The target is a DinB-like domain-containing protein from Bacillus.

Target sequence: MLKNVLLEQFKACYNETTWFVCFQTAAADLTESQARQKGEGSENSILEIANHLIFYNERYLKRFKGIPVPAFDYTIDDTFVNKSGLGWKESRQELNTIYAEWIDALSECEEEMLKQPAQHDPHSTWAEILSCLILHNVYHLGQIVHMRKQLKIWDASKGVN

Starting minibinder: HKYTRAELEEILEAARERRRRLEEQGSNNGPLRGEIRALQYLEEAIEKALALGPEDEESWQKAEELIEWQVA

Backbone model:
Amino acid sequence: MLKNVLLEQFKACYNETTWFVCFQTAAADLTESQARQKGEGSENSILEIANHLIFYNERYLKRFKGIPVPAFDYTIDDTFVNKSGLGWKESRQELNTIYAEWIDALSECEEEMLKQPAQHDPHSTWAEILSCLILHNVYHLGQIVHMRKQLKIWDASKGVN
Amino acid sequence: HKYTRAELEEILEAARERRRRLEEQGSNNGPLRGEIRALQYLEEAIEKALALGPEDEESWQKAEELIEWQVA
């Protein structure tokens, strides 16, 4: 029951538009130039937001799968920086891959694992961590759609306004 | 043991310094809180191992396990 709720919420982030558009829809048809564009007063481009999402979703996916991660030696601002130099197409595909891997990992995990403390933080269960990660994804999806509306590059026929 | 006492002391100090830097960025920042807690857990394990000494295999092994879980 808990697993299926989290799984449905994660699908809503990635590839199943529900009450808000998923990432595949929010990111659809963006050019390299559009993804790099910063609106007036905006600190970050859509590409930088995607890098930020890649950073946290990958870091926690590795932890969930029992794969070691580097010590956190960054500021929050550093997580938005395109350190790899990859373009929008590559970053979008990387995030798609990470989201698909999350859905697979959640589908395959035992319900009881979600109730257990995470190995790196004994004060947090995986259910609690995933709840925060999912909400973080949704927050930034809303941000991406809002930015596309501000830049006048949002096709309202693709989903919920 | 995989680590000497001197190496544990160096890792402990590095973890403390990193935690302080994260706390300065804002302890009420959600993503940072998880990382701060992970460092505190590592620090506590190393502190316990150093206090009890290498003859306490359980505490020493736990500290080494948590260090290995973080890729250098």

All structures and outcomes here come from computer predictions, not from binding measurements.

The first variant makes the binder mutations Leu32Gln and Arg37Lys. Leu32 rests against the target's Phe72 and Ile76, while Arg37 forms a salt bridge with target Asp121 and a hydrogen bond to Ser124. The pair is predicted to impair binding, so the starting sequence remains the working design. No reliable placement emerges for the variant. Glutamine may suit the hydrophobic patch poorly, and lysine keeps arginine's charge but has less scope for hydrogen bonding.

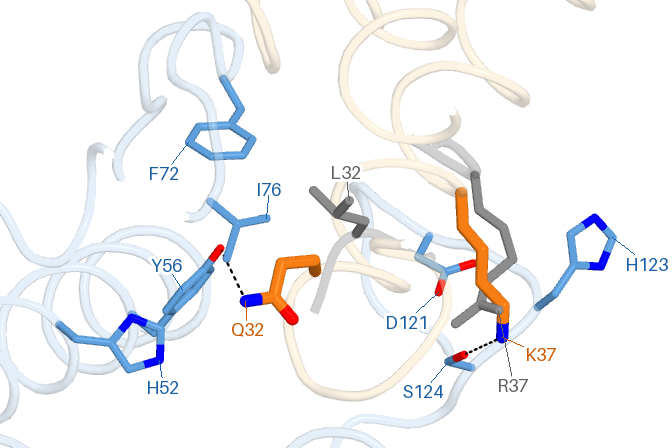
Arg37Lys and Leu32Gln near target Phe72, Ile76, Asp121 and Ser124, with old side chains in gray, new ones in orange and target residues in blue. Throughout, dashed lines are the polar contacts of just the one model drawn; the discussion ignores those that don't recur across predictions.

Leu22Ser and Glu35Ile change two binder residues that touch the target's Phe72. Glu35, in the second helix, also forms salt bridges with target Arg59 and Arg63 and a hydrogen bond to Tyr60. This variant is predicted to bind far worse and is dropped. Its pose is uncertain, but isoleucine can neither balance the arginines' charge nor accept a hydrogen bond, which is a plausible cost.

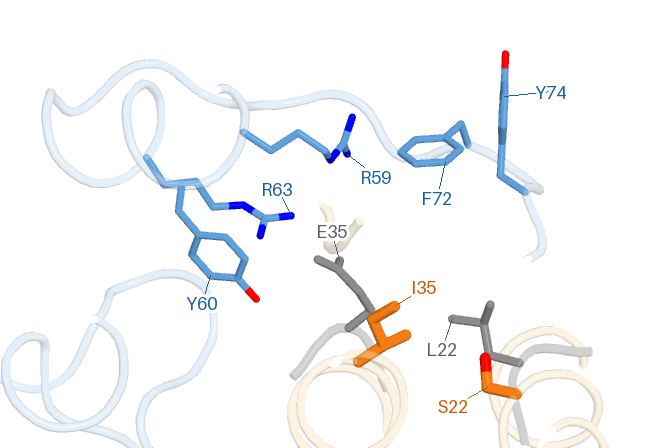
Glu35Ile and Leu22Ser with target Arg59, Tyr60, Arg63 and Phe72.

Next come Arg21Trp, Glu35Arg, Glu68Pro and Val71Pro. Besides Glu35, these replace Arg21, which pairs with target Asp73, and Glu68 and Val71, which lie by target Pro68. Val71 also makes a backbone hydrogen bond with target Val69. The set is predicted to weaken binding and is discarded. With no dependable pose, the explanation is tentative: Arg35 would face like charges, and proline lacks the amide hydrogen that helices and backbone pairing use.

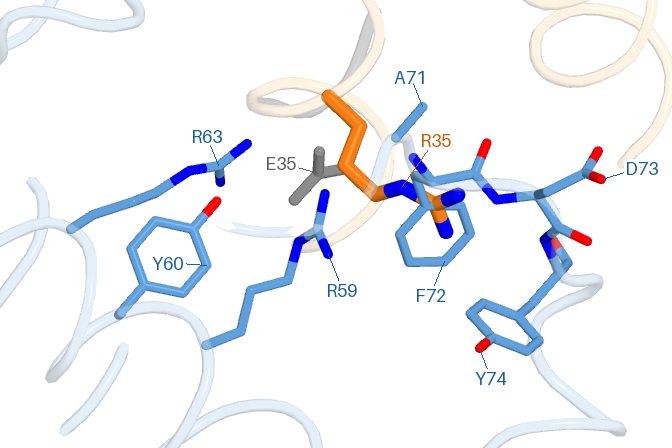
Glu35Arg, laid onto the earlier design's pose, with target Arg59, Tyr60 and Arg63.

Arg18Ile is paired with Trp69Leu. In the binder's first helix, Arg18 touches target Ala71 and Phe72 and forms a salt bridge with Asp73. In the third, Trp69 lies against target Gln119 and His120. The variant is predicted to improve binding greatly and becomes the working design. Ile18 touches Asp73 without a salt bridge. Leu69 keeps the tryptophan's neighbors and gains a backbone hydrogen bond with target Val69, while binder Gln70 now meets target Ala71. The smaller leucine may let the backbones pair more comfortably, although neither mutation is tested alone.

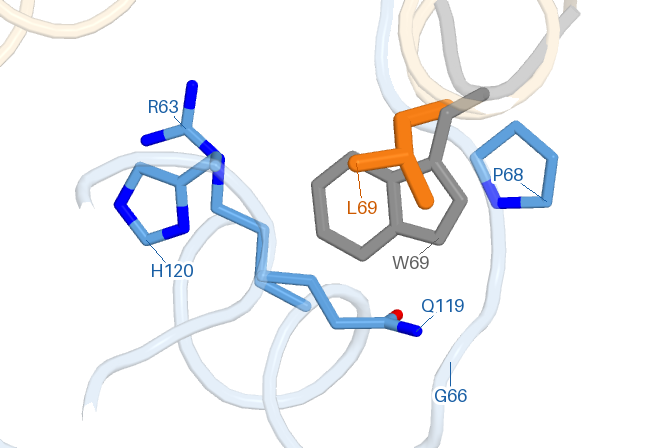
Trp69Leu with target Arg63, Pro68, Gln119 and His120.

The following variant combines Glu35Lys, Arg37Glu, Leu39Arg and Leu69Gln. Glu35 and Arg37 hold their salt bridges, Leu39 grazes target Ala71, and Leu69 sits by target Gln119 and His120. Binding is predicted to be far worse, and the working design stays. The variant cannot be placed reliably. Both charge reversals probably create repulsion, with Lys35 facing the target's arginines and Glu37 facing its Asp121.

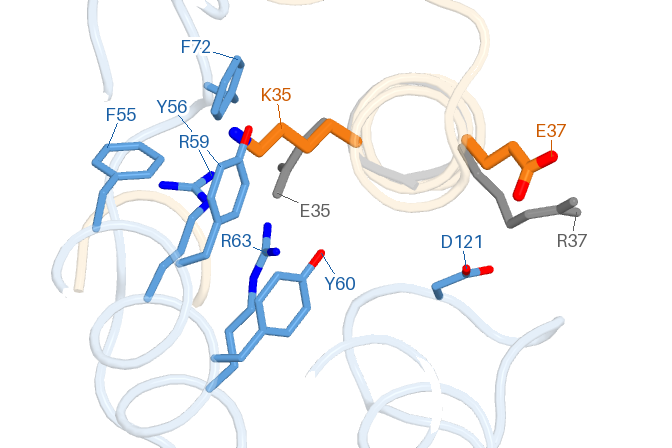
Arg37Glu and Glu35Lys, laid onto the earlier design's pose, with target Arg59, Arg63 and Asp121.

Leu32Phe and Glu68Ser alter the leucine against target Phe72 and Ile76 and a glutamate that only brushes target Pro68. They are predicted to impair binding and are not kept. Ser68 remains peripheral, and Phe32 touches only Ile76. Binder Glu35 gains some contact with target Arg59, but Arg21 loses its salt bridge and Gln25 loses its hydrogen bonds to the backbone of target Tyr74 and Ile76. The larger ring may nudge the first helix away from this target loop.

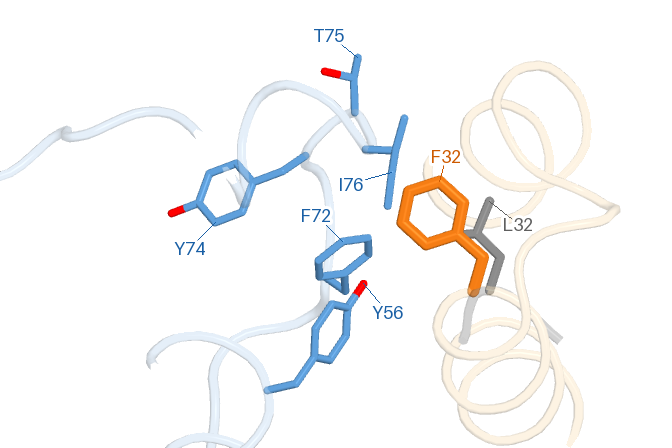
Leu32Phe with target Phe72, Tyr74 and Ile76.

Ile18Pro, Glu35Pro, Gln70Arg and Val71Pro are tried together. The original residues contact, in order, the target's Asp73, its arginine pair, Ala71 and, faintly, Pro68. The combination is predicted to weaken binding severely and is set aside. No trustworthy pose results. Prolines at 18 and 35 are likely to distort their helices, and the latter also removes the acidic partner of the arginines.

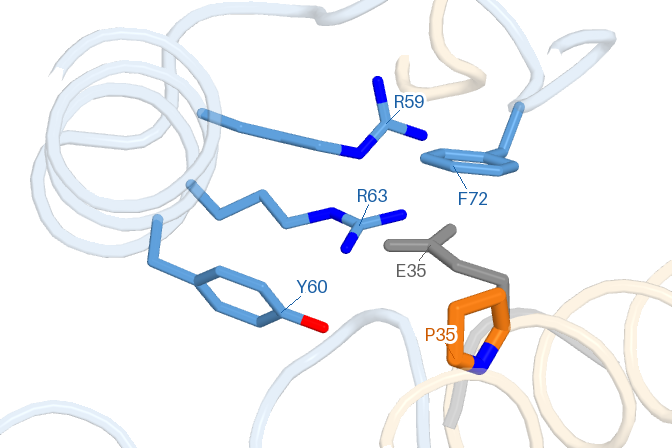
Glu35Pro, laid onto the earlier design's pose, with target Arg59, Tyr60 and Arg63.

Leu66Ala and Val71Trp change binder residues that make only glancing contact, with target Gln119 and Pro68 respectively. The variant is predicted to bind worse, leaving the working design unchanged. Ala66 has no lasting contact, and Trp71 leans on target Ala71. Binder Gln70 trades its packing there for a backbone hydrogen bond, and binder Ala72 reaches target Pro68. These contacts do not explain the decline.

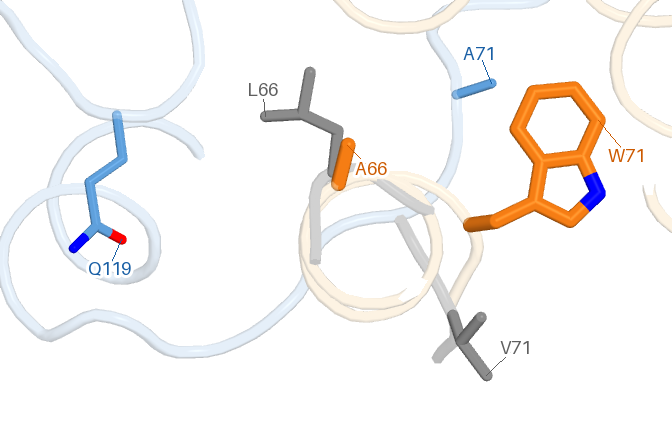
Val71Trp and Leu66Ala with target Ala71 and Gln119.

Arg37His and Ala38Asp sit side by side in the second helix. Arg37 pairs with target Asp121 and touches His123, while Ala38 fits against target His120. The mutations are predicted to impair binding sharply and are discarded. His37 no longer holds any steady contact. Asp38 gains a salt bridge with target Arg63 but brings its negative charge close to Asp121. That aspartate thus exchanges a positive partner for a negative neighbor, which probably outweighs the new bridge.

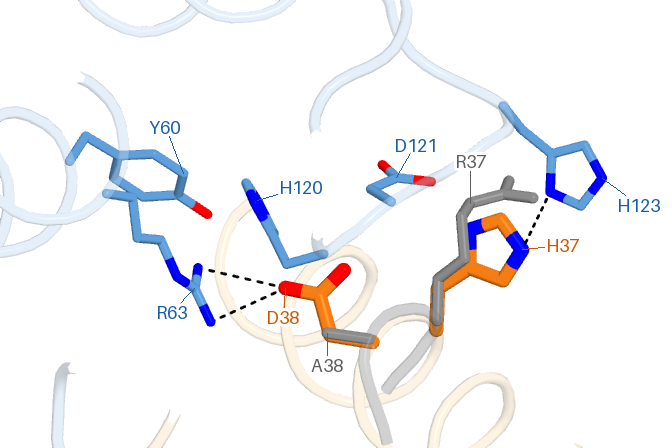
Ala38Asp and Arg37His with target Arg63, His120, Asp121 and His123.

Another variant carries Glu35Asp, Leu66Phe, Leu69Tyr and Gln70Asp. These replace the binder's partner for Arg59 and Arg63, two leucines near target Gln119, and the glutamine against target Ala71. It is predicted to bind much worse and is dropped. Its placement is unresolved. Aspartate keeps the charge at 35 but may be too short for the same bonds, and the added rings could crowd the third helix.

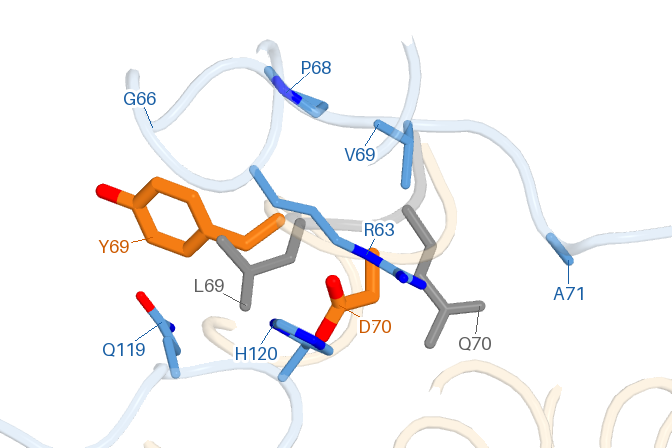
Leu69Tyr and Gln70Asp with target Val69, Ala71, Gln119 and His120.

Asn29Ser and Leu69Phe modify a binder loop residue touching target Ile76 and the leucine beside target Gln119 and His120. Together they are predicted to weaken binding, so neither is kept. Ser29 loses hold of Ile76. Phe69 retains the backbone hydrogen bond and spreads onto target Arg63, Gly66 and Pro68, while binder Gln70 switches to backbone bonding with target Ala71. Broader contact is no guarantee of a gain: the ring may fit less well than leucine, or the loss at 29 may dominate.

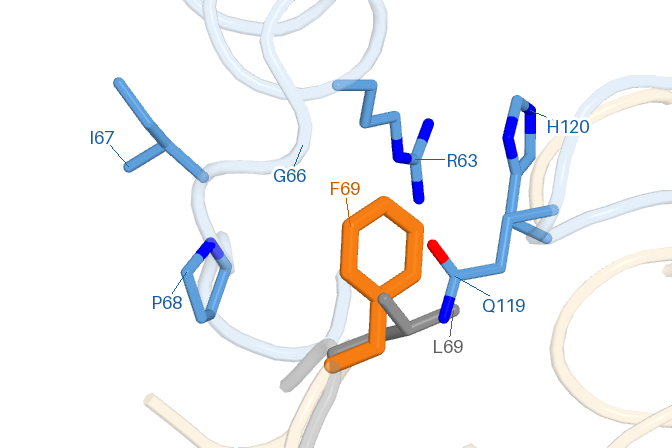
Leu69Phe with target Arg63, Gly66, Pro68, Gln119 and His120.

Val71Met alone lengthens a binder side chain that just reaches target Pro68. Predicted binding is essentially unchanged, and the working design keeps valine. Met71 skims target Val69 and Ala71. Binder Gln70 swaps packing for a backbone hydrogen bond with Ala71 and touches target His120, which Leu69 releases, while binder Ala72 meets target Pro68. The gains and losses seem to cancel.

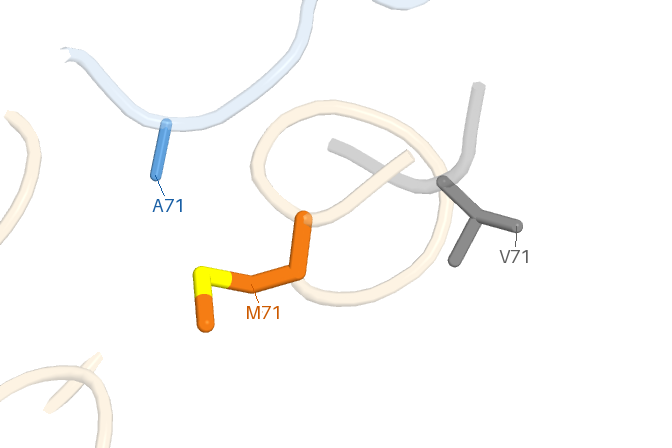
Val71Met with target Ala71, the old binder laid onto the new pose.

Gln25Arg, Ala38Phe, Leu69Trp and Gln70Tyr each enlarge a binder side chain. Gln25 bonds to the backbone of target Tyr74 and Ile76, Ala38 and Leu69 border target His120, and Gln70 touches target Ala71. The set is predicted to impair binding greatly and is not adopted. Without a credible pose, one can only suspect crowding near His120 and the loss of the glutamine's fit to the target backbone.

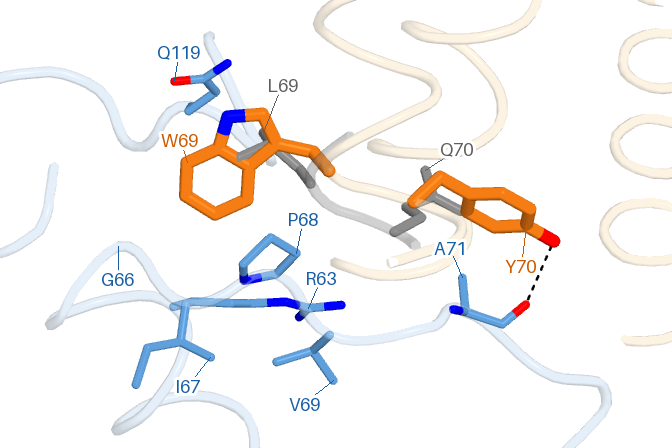
Leu69Trp and Gln70Tyr with target Pro68, Val69, Ala71 and Gln119.

Arg21Tyr, Glu35Phe, Leu69Tyr and Ala72Tyr introduce aromatic rings. Arg21 and Glu35 supply salt bridges, Leu69 pairs with the backbone of target Val69, and binder Ala72 has no regular partner. The variant is predicted to bind far worse and is discarded. It too lacks a settled pose. Removing the charged partners of target Asp73, Arg59 and Arg63 is a likely contributor.

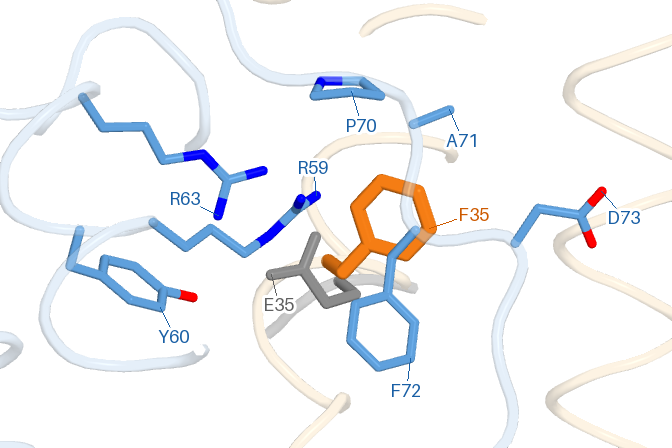
Glu35Phe, laid onto the earlier design's pose, with target Arg59, Tyr60, Arg63 and Phe72.

Leu32Val and Glu68Ser revisit the binder residue against target Phe72 and Ile76 and the one at the edge of target Pro68. Binding is predicted to stay about the same, and the working design stands. Ser68 is still marginal. Like Phe32 earlier, Val32 touches only Ile76, but here Arg21 keeps its salt bridge and Gln25 loses only its bond to target Tyr74. Since both variants share Glu68Ser, the comparison suggests that position 32 tolerates a smaller aliphatic side chain better than a bulky ring.

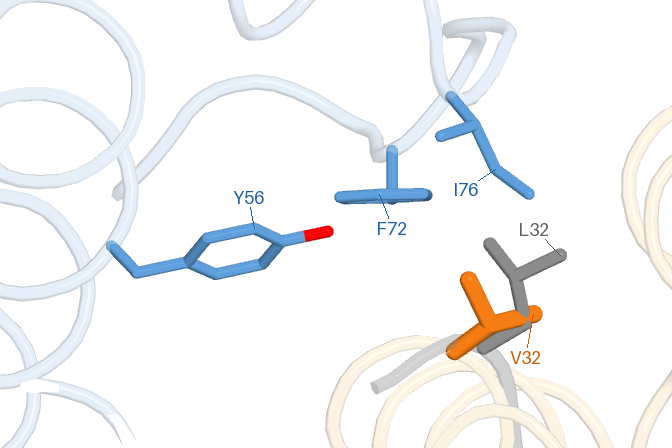
Leu32Val with target Tyr56, Phe72 and Ile76.

Pro31His changes a residue in the binder loop before the second helix, where proline lies against target Tyr56. It is predicted to strengthen binding and joins the working design. His31 keeps that contact, extends to target Ile76, and both touches and hydrogen-bonds to target His52 and His136. An imidazole appears well suited to this site, offering a flat surface for packing and polar nitrogens that proline's side chain lacks.

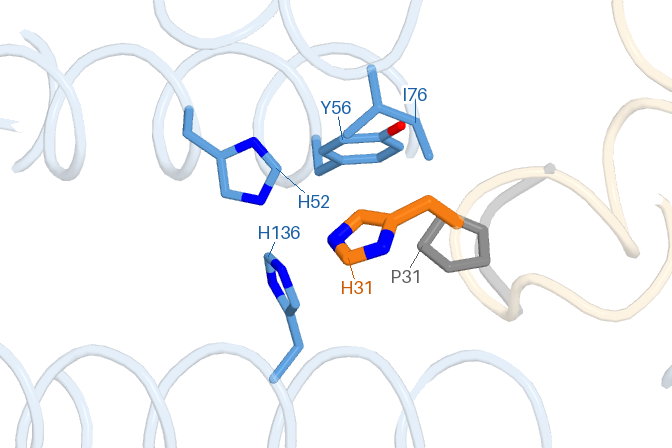
Pro31His with target His52, Tyr56, Ile76 and His136.

Gln25Asn shortens the binder side chain that touches target Thr75 and bonds to the backbone of Tyr74 and Ile76. This mutation is predicted to weaken binding, so glutamine stays. Asn25 makes no persistent contact with the target. It carries the same amide group, so the likely problem is reach: one methylene fewer leaves it short of the backbone.

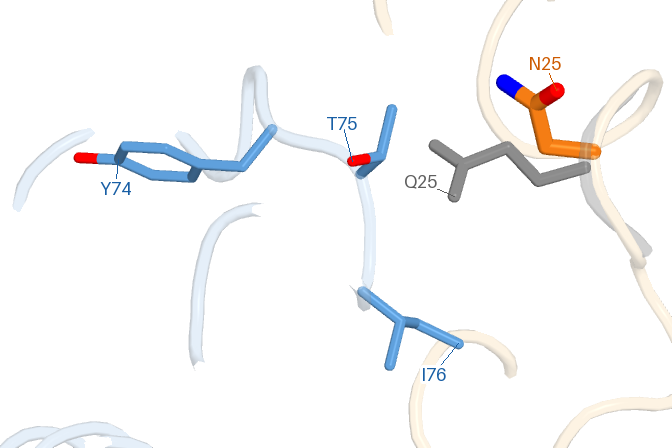
Gln25Asn with target Tyr74, Thr75 and Ile76.

Leu22Asn, Gln70Asn, Val71Met and Ala72Leu alter the first helix and the binder's tail. Leu22 touches target Phe72, Gln70 touches target Ala71, and binder Ala72 is free. Val71 now lies along target Pro68, Val69 and Pro70, with a backbone hydrogen bond to Val69. The variant is predicted to improve binding and becomes the working design. Asn22 hydrogen-bonds to the backbone of target Phe72, Asn70 pairs backbone to backbone with target Ala71, and Leu72 rests on that alanine. Met71 keeps the valine's packing but not its hydrogen bond. Closer engagement of this target loop may explain the gain, though no single mutation can be credited, and Val71Met alone was neutral in an earlier background.

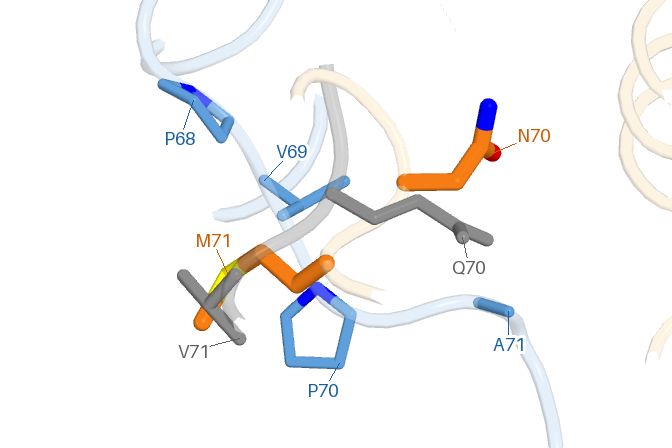
Val71Met and Gln70Asn with target Pro68, Val69, Pro70 and Ala71.

This working design is the best overall. It carries Arg18Ile, Leu22Asn, Pro31His, Trp69Leu, Gln70Asn, Val71Met and Ala72Leu, has a confidently modelled interface, and is predicted to bind far better than the starting minibinder.

Final sequence: HKYTRAELEEILEAAREIRRRNEEQGSNNGHLRGEIRALQYLEEAIEKALALGPEDEESWQKAEELIELNML

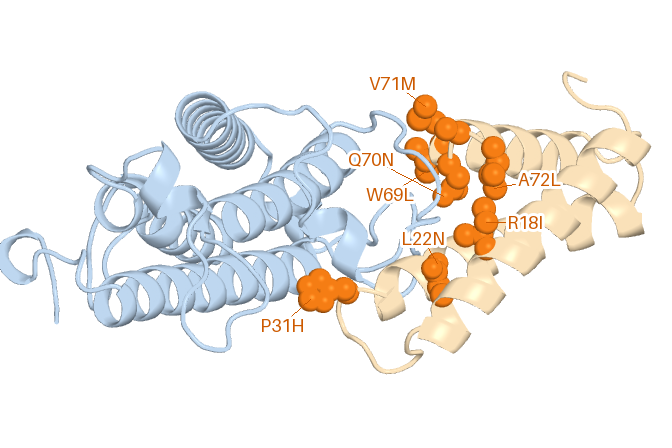
The final complex, with the target in pale blue, the binder in pale orange and side chains that differ from the start as orange spheres.

The predictions favor a binder that follows the target loop from Pro68 to Ile76 and satisfies its exposed backbone. Glutamine at binder position 25 has the reach for this. The best design adds Asn22, backbone pairing at 69 and 70, and nonpolar residues at 18, 71 and 72, although these were adopted in groups. Histidine is favored at 31, among target His52, Tyr56 and His136. Modest aliphatic side chains suit 32, against target Ile76, and 69, beside Gln119 and His120, with a small alanine retained at 38.

The predictions also favor matched charges: binder Glu35 for target Arg59 and Arg63, Arg37 for Asp121, and Arg21 for Asp73. Every variant that replaces one of these is predicted to bind worse, though always with other mutations present. They argue against like charges near those target residues, prolines within the helices, a shorter amide at 25, and bulky rings at 32 or 69.